A site made of strands and adjoining loops poses an awkward chemical problem. Its polar side chains and exposed backbone are content in water, and a binder has to repay whatever solvation it takes away while fitting the nonpolar atoms between them. Here that surface belongs to the bacterial tRNA (N6-threonylcarbamoyladenosine(37)-N6)-methyltransferase TrmO, and the binder is a 115-residue nanobody. Every structure and binding outcome below is a computed prediction, with no affinity measurement behind it.

Target sequence: MNATLTPIGSIETPYTTLEQCPRNTEPDGPLCKLQLHAELSEALLGLEAGRDILILYWFEHVDRTRRRQTSRKSGEYAGIFALRTPNRPNPIGAAVVRIEKIEGTTIYVRGLDCLSGTPLLDIKPARQGEDTAGENVRA

Starting nanobody: QVQLQESGGGLVQAGGSLRLSCAVSGITFSSANMYWYRQAPGKQRELVAIIFTSGSTNYADSAKGRFTISRDNTKNTVYLQMDNLKPEDTAVYYCNALSNLGMYWGQGTQVTVSS

Co-folded model of the target and the binder:
């Protein structure tokens, strides 16, 4: 059995270089678009403005061989699974964002931290405690 | 089976123009986002332009106002019109596609801008 990821669309952000990208997602940040492939339009049934969703996306061109690094936040040297670094075997980004509006197969959200054109992998309803970037998922 | 074939590169003097083409087969082109990247010697590959399936576009700051990405879904081809070329635009230019089958890269075409 082969596990293959099939992108469901892409993310449009205002950032075209890595230097422009924020370090973390920002709830008050600029408008971004989740542009889904048109054949997936039926999969949006039940989504609406005001809902929180978990999105998964792919960080291209990172160090996939890294196994330990120093945390930017705590300064502690740790295994990459104890960190939110994109430098990991499968560089999947994860963020909880709020739907601002939906137009066709485009979902508008705010404050993503990735390059424009980043592959979108999946969307799920957000659950309490689900956030890997920019939000404290445990209070 | 998926092929992205760039063409239209070459040598041009500063201030000149080139039009790159990328012919795509093996995917549903009308459902793919199309990208142009470039890589200069000794530098990391960088995004130049995107055209989404919606027709929406994004441009790197270095390309804005000079480069225009476009697509022709009847010919399964994406284009990069490059005007007012500068020596710093010298690079290998790569076509890239994101489809529902995955992300695919062309082999690249050399653009050289002489002063």
């Amino acid at each position: 059995m082969n596990a293959t990821l099939t992108p469901i669309g892409s993310i449009e952000t205002p950032y075209t270089t890595l230097e422009q990208c924020p370090r973390n997602t920002e709830p008050d940040g600029p408008l971004c678009k989740l542009q889904l492939h048109a054949e997936l339009s039926e999969a949006l049934l039940g989504l609406e403005a005001g809902r929180d969703i978990l999105i998964l996306y792919w960080f291209e061109h990172v160090d996939r061989t890294r196994r330990r690094q120093t945390s930017r936040k705590s300064g502690e040297y740790a295994g990459i699974f104890a960190l939110r670094t994109p430098n990991r075997p499968n560089p999947i980004g994860a963020a909880v964002v709020r739907i601002e509006k939906i137009e066709g197969t485009t979902i508008y959200v705010r404050g993503l931290d990735c390059l424009s054109g980043t592959p979108l992998l999946d969307i799920k309803p957000a659950r309490q405690g689900e956030d890997t970037a920019g939000e404290n998922v445990r209070a | 089976q998926v092929q992205l074939q760039e063409s239209g590169g070459g040598l041009v003097q500063a201030g000149g123009s080139l039009r790159l083409s990328c012919a795509v087969s093996g995917i549903t082109f009308s459902s793919a986002n199309m990208y142009w990247y470039r890589q200069a010697p000794g530098k990391q590959r960088e995004l130049v332009a995107i055209i989404f399936t919606s027709g929406s576009t994004n441009y790197a700051d270095s390309a804005k106002g000079r480069f225009t990405i476009s697509r022709d879904n009847t010919k399964n081809t994406v284009y990069l019109q490059m005007d007012n070329l500068k020596p710093e635009d010298t690079a290998v230019y790569y076509c890239n596609a994101l489809s529902n089958l995955g992300m695919y890269w062309g082999q690249g075409t050399q653009v050289t801008v002489s002063s």

Numbering runs sequentially along each chain and follows no antibody scheme. All mutations are in the nanobody, and each mutant is built on and compared with the incumbent, the best design so far. The starting nanobody has no reliable modelled placement on the target.

## Mutant 1: S31N, S54Q and N100I

With S31N in CDR1, S54Q in CDR2 and N100I in CDR3, predicted binding is stronger, and this becomes the incumbent. A defined complex now appears. Asn31 rests against the target's Glu39 and hydrogen-bonds to it. Gln54 lies against the target's Gln35, making hydrogen bonds to that residue, to Thr105 and to the backbone of Leu36. Ile100 settles onto the target's His37, Glu39 and Leu40.

These are sensible pairings: amides meet polar partners, and a hydrocarbon side chain meets a leucine and the nonpolar parts of its neighbours. Since the mutations arrive together, none can claim the gain alone.

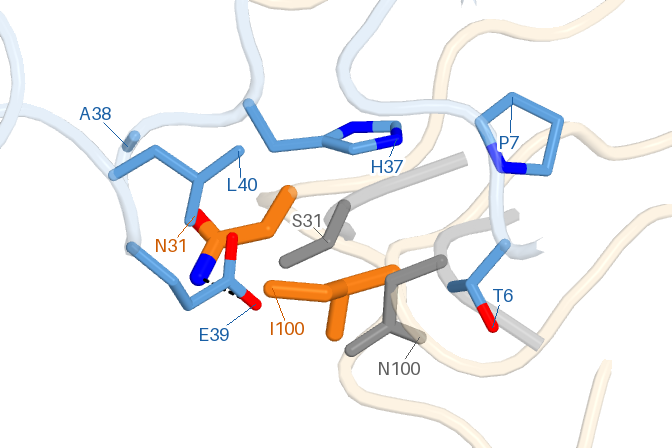
N100I and S31N near the target's His37, Glu39 and Leu40, with old side chains in gray, new ones in orange and target residues in blue. These views use one predicted model apiece and draw its polar contacts as dashes; a bond that most other predictions lack is treated as absent in the text.

## Mutant 2: Y59F

Y59F, in CDR2, leaves predicted binding essentially unchanged, so the incumbent stays. Tyr59 only grazes the target's Thr16, and phenylalanine does the same. The hydroxyl apparently has little to do at this edge of the interface.

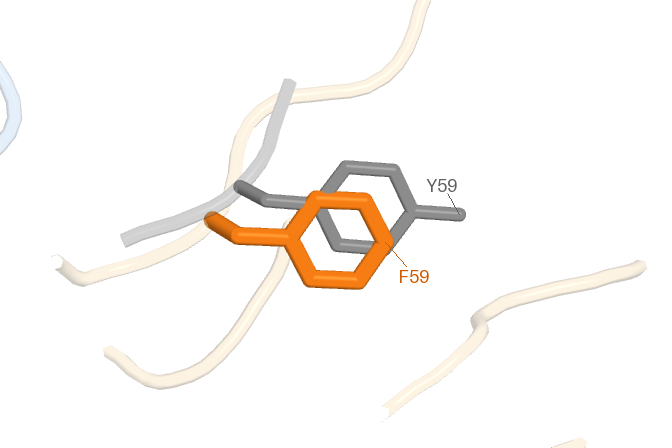
Y59F, with no target residue close enough to be drawn.

## Mutant 3: Q54D

Q54D weakens predicted binding and is dropped. Where Gln54 reached the target's Gln35, Thr105 and Leu36 backbone, the mutant cannot be placed with any certainty. Aspartate is shorter, negatively charged and costly to take out of water. Its charge may be unwelcome here, but without a trustworthy structure that remains a guess.

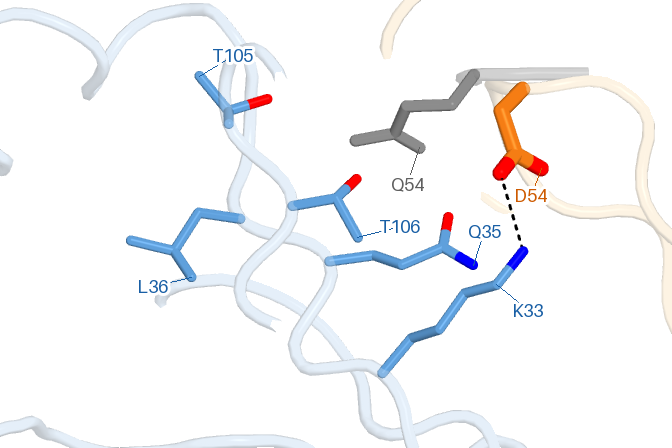
Q54D beside the target's Lys33, Gln35, Leu36, Thr105 and Thr106.

## Mutant 4: N33F

Predicted binding becomes much stronger with N33F in CDR1, which gives us a new incumbent. Asn33 offered a hydrogen bond to the target's Ser10. Phe33 gives that up and spreads across the target's Gly9, Ser10, Gln35 and His37. Elsewhere, the nanobody's Phe52 picks up the target's Ile11, while Gln54 stops packing against the target's Gln35.

Glycine has no side chain and serine only a small one, so a flat ring can get close to the strand there. I infer that covering this patch is worth far more than the polar contact it replaces.

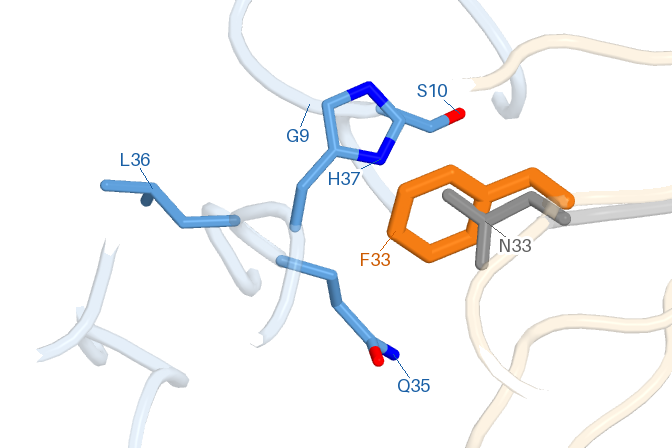
N33F with the target's Gly9, Ser10, Gln35, Leu36 and His37.

## Mutant 5: Y35F

Y35F, also in CDR1, makes no appreciable difference to predicted binding, and tyrosine is retained. The nanobody's Tyr35 sits against the target's Gly117 and hydrogen-bonds to its backbone and to Ser10. Phenylalanine keeps only the packing. The hydroxyl's bonds may do little more than repay its lost hydration, leaving the ring as the useful part.

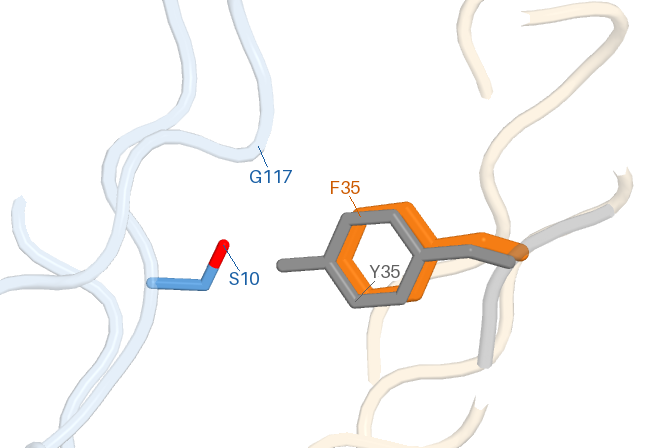
Y35F next to the target's Ser10 and Gly117.

## Mutant 6: N31A

For N31A, predicted binding is weaker, and the incumbent keeps Asn31. The main chain at this position hydrogen-bonds to the target's His37 with either residue. Alanine, however, loses both the hydrogen bond to the target's Glu39 and the packing against it. That suggests the asparagine side chain makes a contribution of its own.

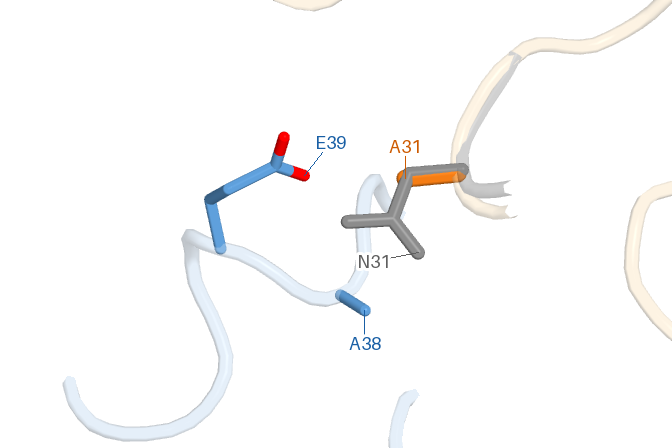
N31A alongside the target's Ala38 and Glu39.

## Mutant 7: F33I, L98V and I100W

Combining F33I with the CDR3 mutations L98V and I100W makes predicted binding much weaker, and the set is discarded. In the incumbent, Phe33 covers the patch around the target's Gly9, Leu98 lies on its Pro7 and Ser10, and Ile100 meets its His37, Glu39 and Leu40. The mutant has no dependable docking arrangement.

All the replacements are hydrophobic, so shape is the likelier problem: a flat ring becomes a branched chain, leucine is shortened, and isoleucine gives way to a bulky indole. Which matters most cannot be separated here.

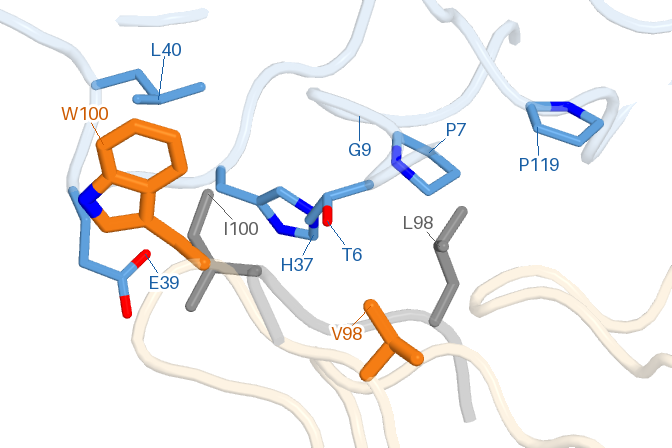
I100W and L98V near the target's Pro7, Gly9, His37, Glu39 and Leu40.

## Mutant 8: N31E

N31E yields weaker predicted binding and is not kept. Glu31 preserves the main-chain bond to the target's His37 and still touches Glu39, but asparagine's hydrogen bond to that residue is replaced by a close approach of like charges. The nanobody's Leu98 also loses the target's Ser10. Taken with the alanine result, this suggests that Glu39 is best met by a hydrogen-bond donor.

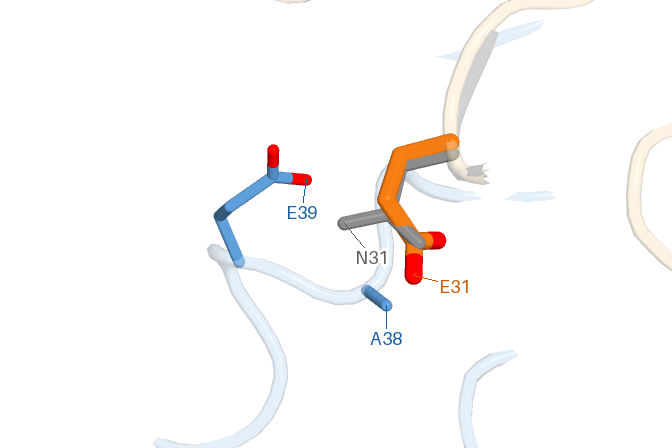
N31E with the target's Ala38 and Glu39.

## Mutant 9: N31S, Y35W and N58H

N31S and Y35W, together with N58H in CDR2, leave predicted binding far weaker, so the incumbent stands. Ser31 keeps the hydrogen bonds to the target's His37 and Glu39 but no longer packs against Glu39. Trp35 merely brushes the target's Ser10 and Gly117, where tyrosine was well engaged. Leu98 trades the target's Ser10 for His37.

His58 actually extends its reach, keeping asparagine's contacts with the target's Ser116 and adding Glu12 and the Thr13 backbone. Extra contacts at one position evidently do not ensure a better design. A poorly fitting tryptophan is a plausible cause, though this mutant does not isolate it.

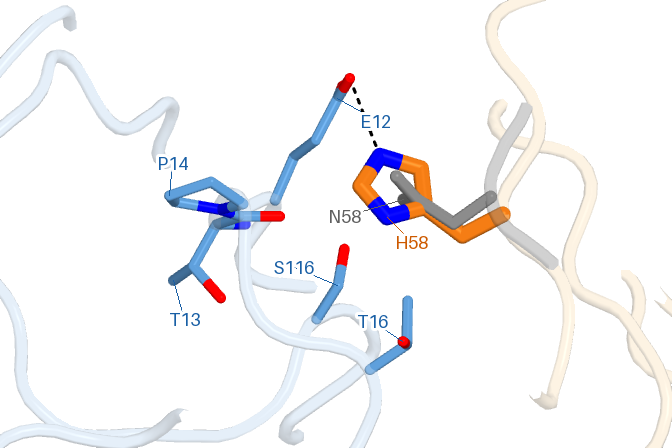
N58H among the target's Glu12, Thr13, Thr16 and Ser116.

## Mutant 10: Q54S, N58I and I100Q

Predicted binding is weaker with Q54S, N58I and I100Q, and none is carried forward. Gln54 is only lightly in touch with the target in this incumbent, whereas Ser54 hydrogen-bonds to the target's Gln35. Ile58 lies against the target's Glu12 and Ser116 but cannot make asparagine's hydrogen bond to the latter. Gln100 keeps the target's His37 and Glu39 and loses Leu40, while the nanobody's Leu47 gains the target's Thr16.

Either the missing Ser116 bond or the missing leucine contact could account for the decline, and both may contribute.

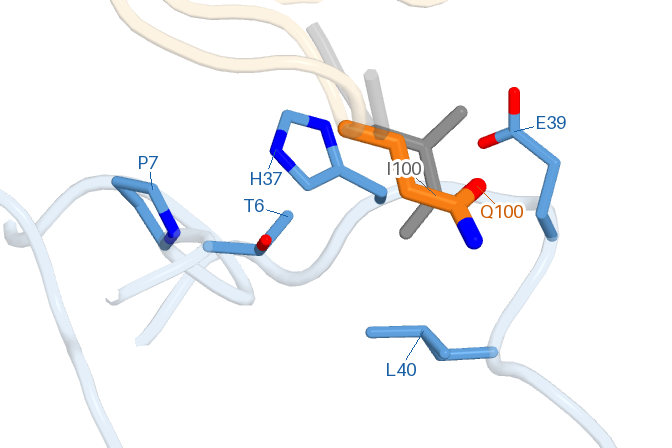
I100Q near the target's Pro7, His37, Glu39 and Leu40.

## Mutant 11: I50S

I50S, in CDR2, makes predicted binding much weaker and is set aside. Ile50 rests on the target's Ser116, while serine finds no lasting contact. The effects spread: Asn31 loses its main-chain bond to the target's His37, Tyr35 its bond to the Gly117 backbone, and Phe52 its packing on Ser10. Meanwhile the nanobody's Leu47 and Ala60 meet the target's Thr16, and Leu47 also reaches Ser116.

It looks as though the nanobody shifts when this bulk is removed. Ile50 may therefore be a support that keeps other residues in register.

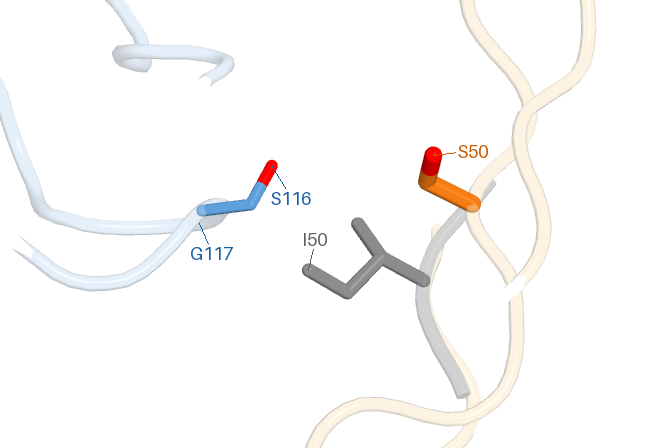
I50S beside the target's Ser116 and Gly117.

## Mutant 12: Y35D

With Y35D, predicted binding is far weaker, and Tyr35 stays. Tyrosine engaged the target's Ser10 and Gly117, but the aspartate mutant has no convincing placement. Since phenylalanine is tolerated, losing the hydroxyl is unlikely to be the reason. More probably the damage comes from removing the ring, introducing a charge, or both.

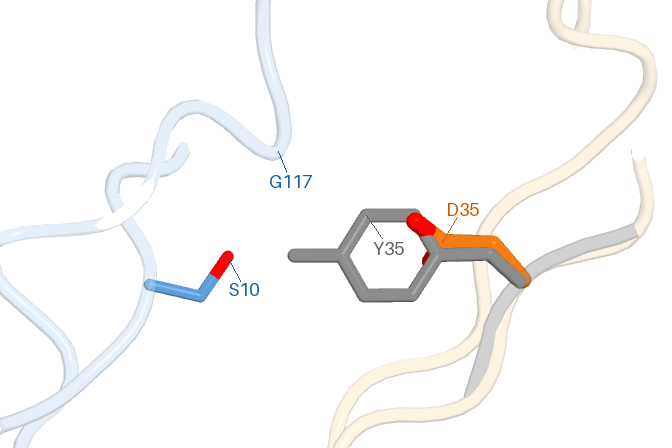
Y35D, laid onto the incumbent's pose, with the target's Ser10 and Gly117.

## Mutant 13: Q54I

Q54I leaves predicted binding about level, and the incumbent is unchanged. Gln54 only skims the target's Gln35, Thr105 and Thr106, while isoleucine packs against Gln35 to no clear benefit. This position apparently needs no amide, at least once Phe33 is present. That makes lost hydrogen bonds a less persuasive explanation for the earlier aspartate result.

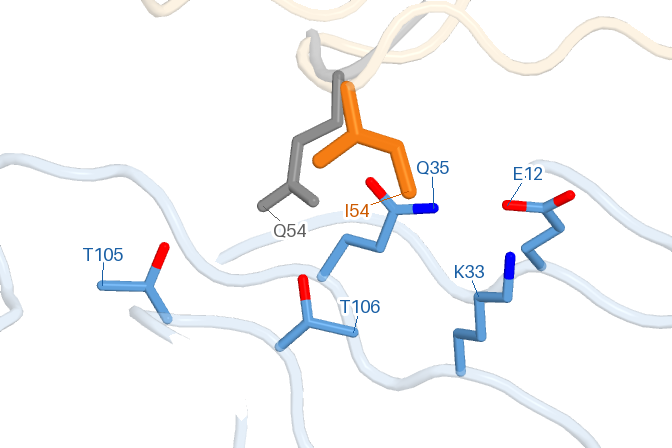
Q54I near the target's Lys33, Gln35, Thr105 and Thr106.

## Mutant 14: Y35E

Y35E gives much weaker predicted binding and is rejected. Glu35 makes only glancing contact with the target's Gly117 and reproduces none of tyrosine's hydrogen bonds. Being longer than aspartate does not rescue it. The series at this position suggests a need for an uncharged ring of about phenyl size.

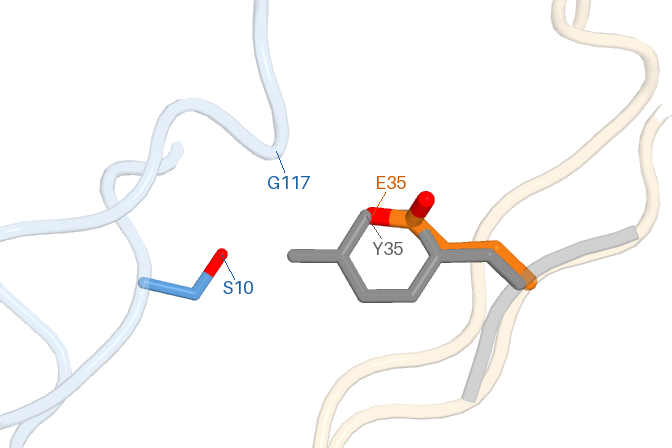
Y35E alongside the target's Ser10 and Gly117.

## Mutant 15: N58T

N58T strengthens predicted binding and becomes the incumbent. Like asparagine, Thr58 packs against the target's Ser116 and hydrogen-bonds to it. The differences lie elsewhere: Phe33 now also touches the target's Leu36, and the nanobody's Ser56 gains a hydrogen bond to the target's Gln35. A compact, branched residue may let CDR2 seat better, but the contacts at position 58 do not themselves explain the gain.

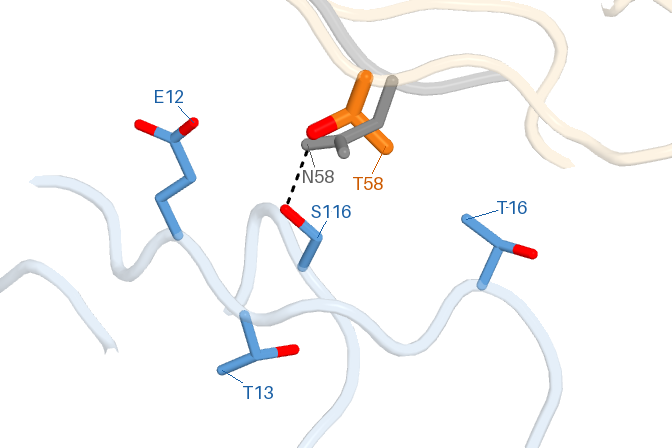
N58T with the target's Glu12, Thr13, Thr16 and Ser116.

## The final design and what the site asks for

The best design overall is mutant 15, carrying S31N, N33F, S54Q, N58T and N100I. Its predicted binding is much stronger than that of the start, and its interface is modelled with confidence.

Final nanobody: QVQLQESGGGLVQAGGSLRLSCAVSGITFSNAFMYWYRQAPGKQRELVAIIFTQGSTTYADSAKGRFTISRDNTKNTVYLQMDNLKPEDTAVYYCNALSILGMYWGQGTQVTVSS

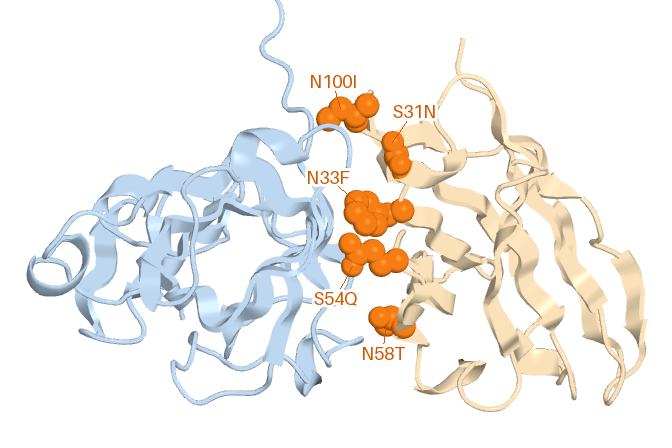
The whole final complex, with the target in pale blue, the nanobody in pale orange and side chains that differ from the start as orange spheres.

The predictions favor a nonpolar core laid over the target's small residues. That means phenylalanine at nanobody position 33 over Gly9 and Ser10, tyrosine or phenylalanine at 35 against Gly117, and isoleucine at 50 on Ser116. The nanobody's Phe52 extends this cover along the target's Ser10 to Glu12, Leu98 meets Pro7, and Ile100 reaches Leu40, although none of these was varied alone.

Around that core, the predictions favor neutral hydrogen-bonding side chains: asparagine at 31 for the target's Glu39, and threonine at 58 for its Ser116. The nanobody's main chain at 31 and 99 bonds to the target's His37, its Ser56 to Glu12 and Gln35, and its framework Asp61 to Gln20. There is some freedom at 54, where glutamine ends up bonded to the target's Thr106 but isoleucine did about as well, and at 59, which accepts phenylalanine.

The predictions argue against acidic residues at nanobody positions 31, 35 and 54, against trimming 31 to alanine or 50 to serine, and against assuming that one set of hydrophobic shapes can stand in for another.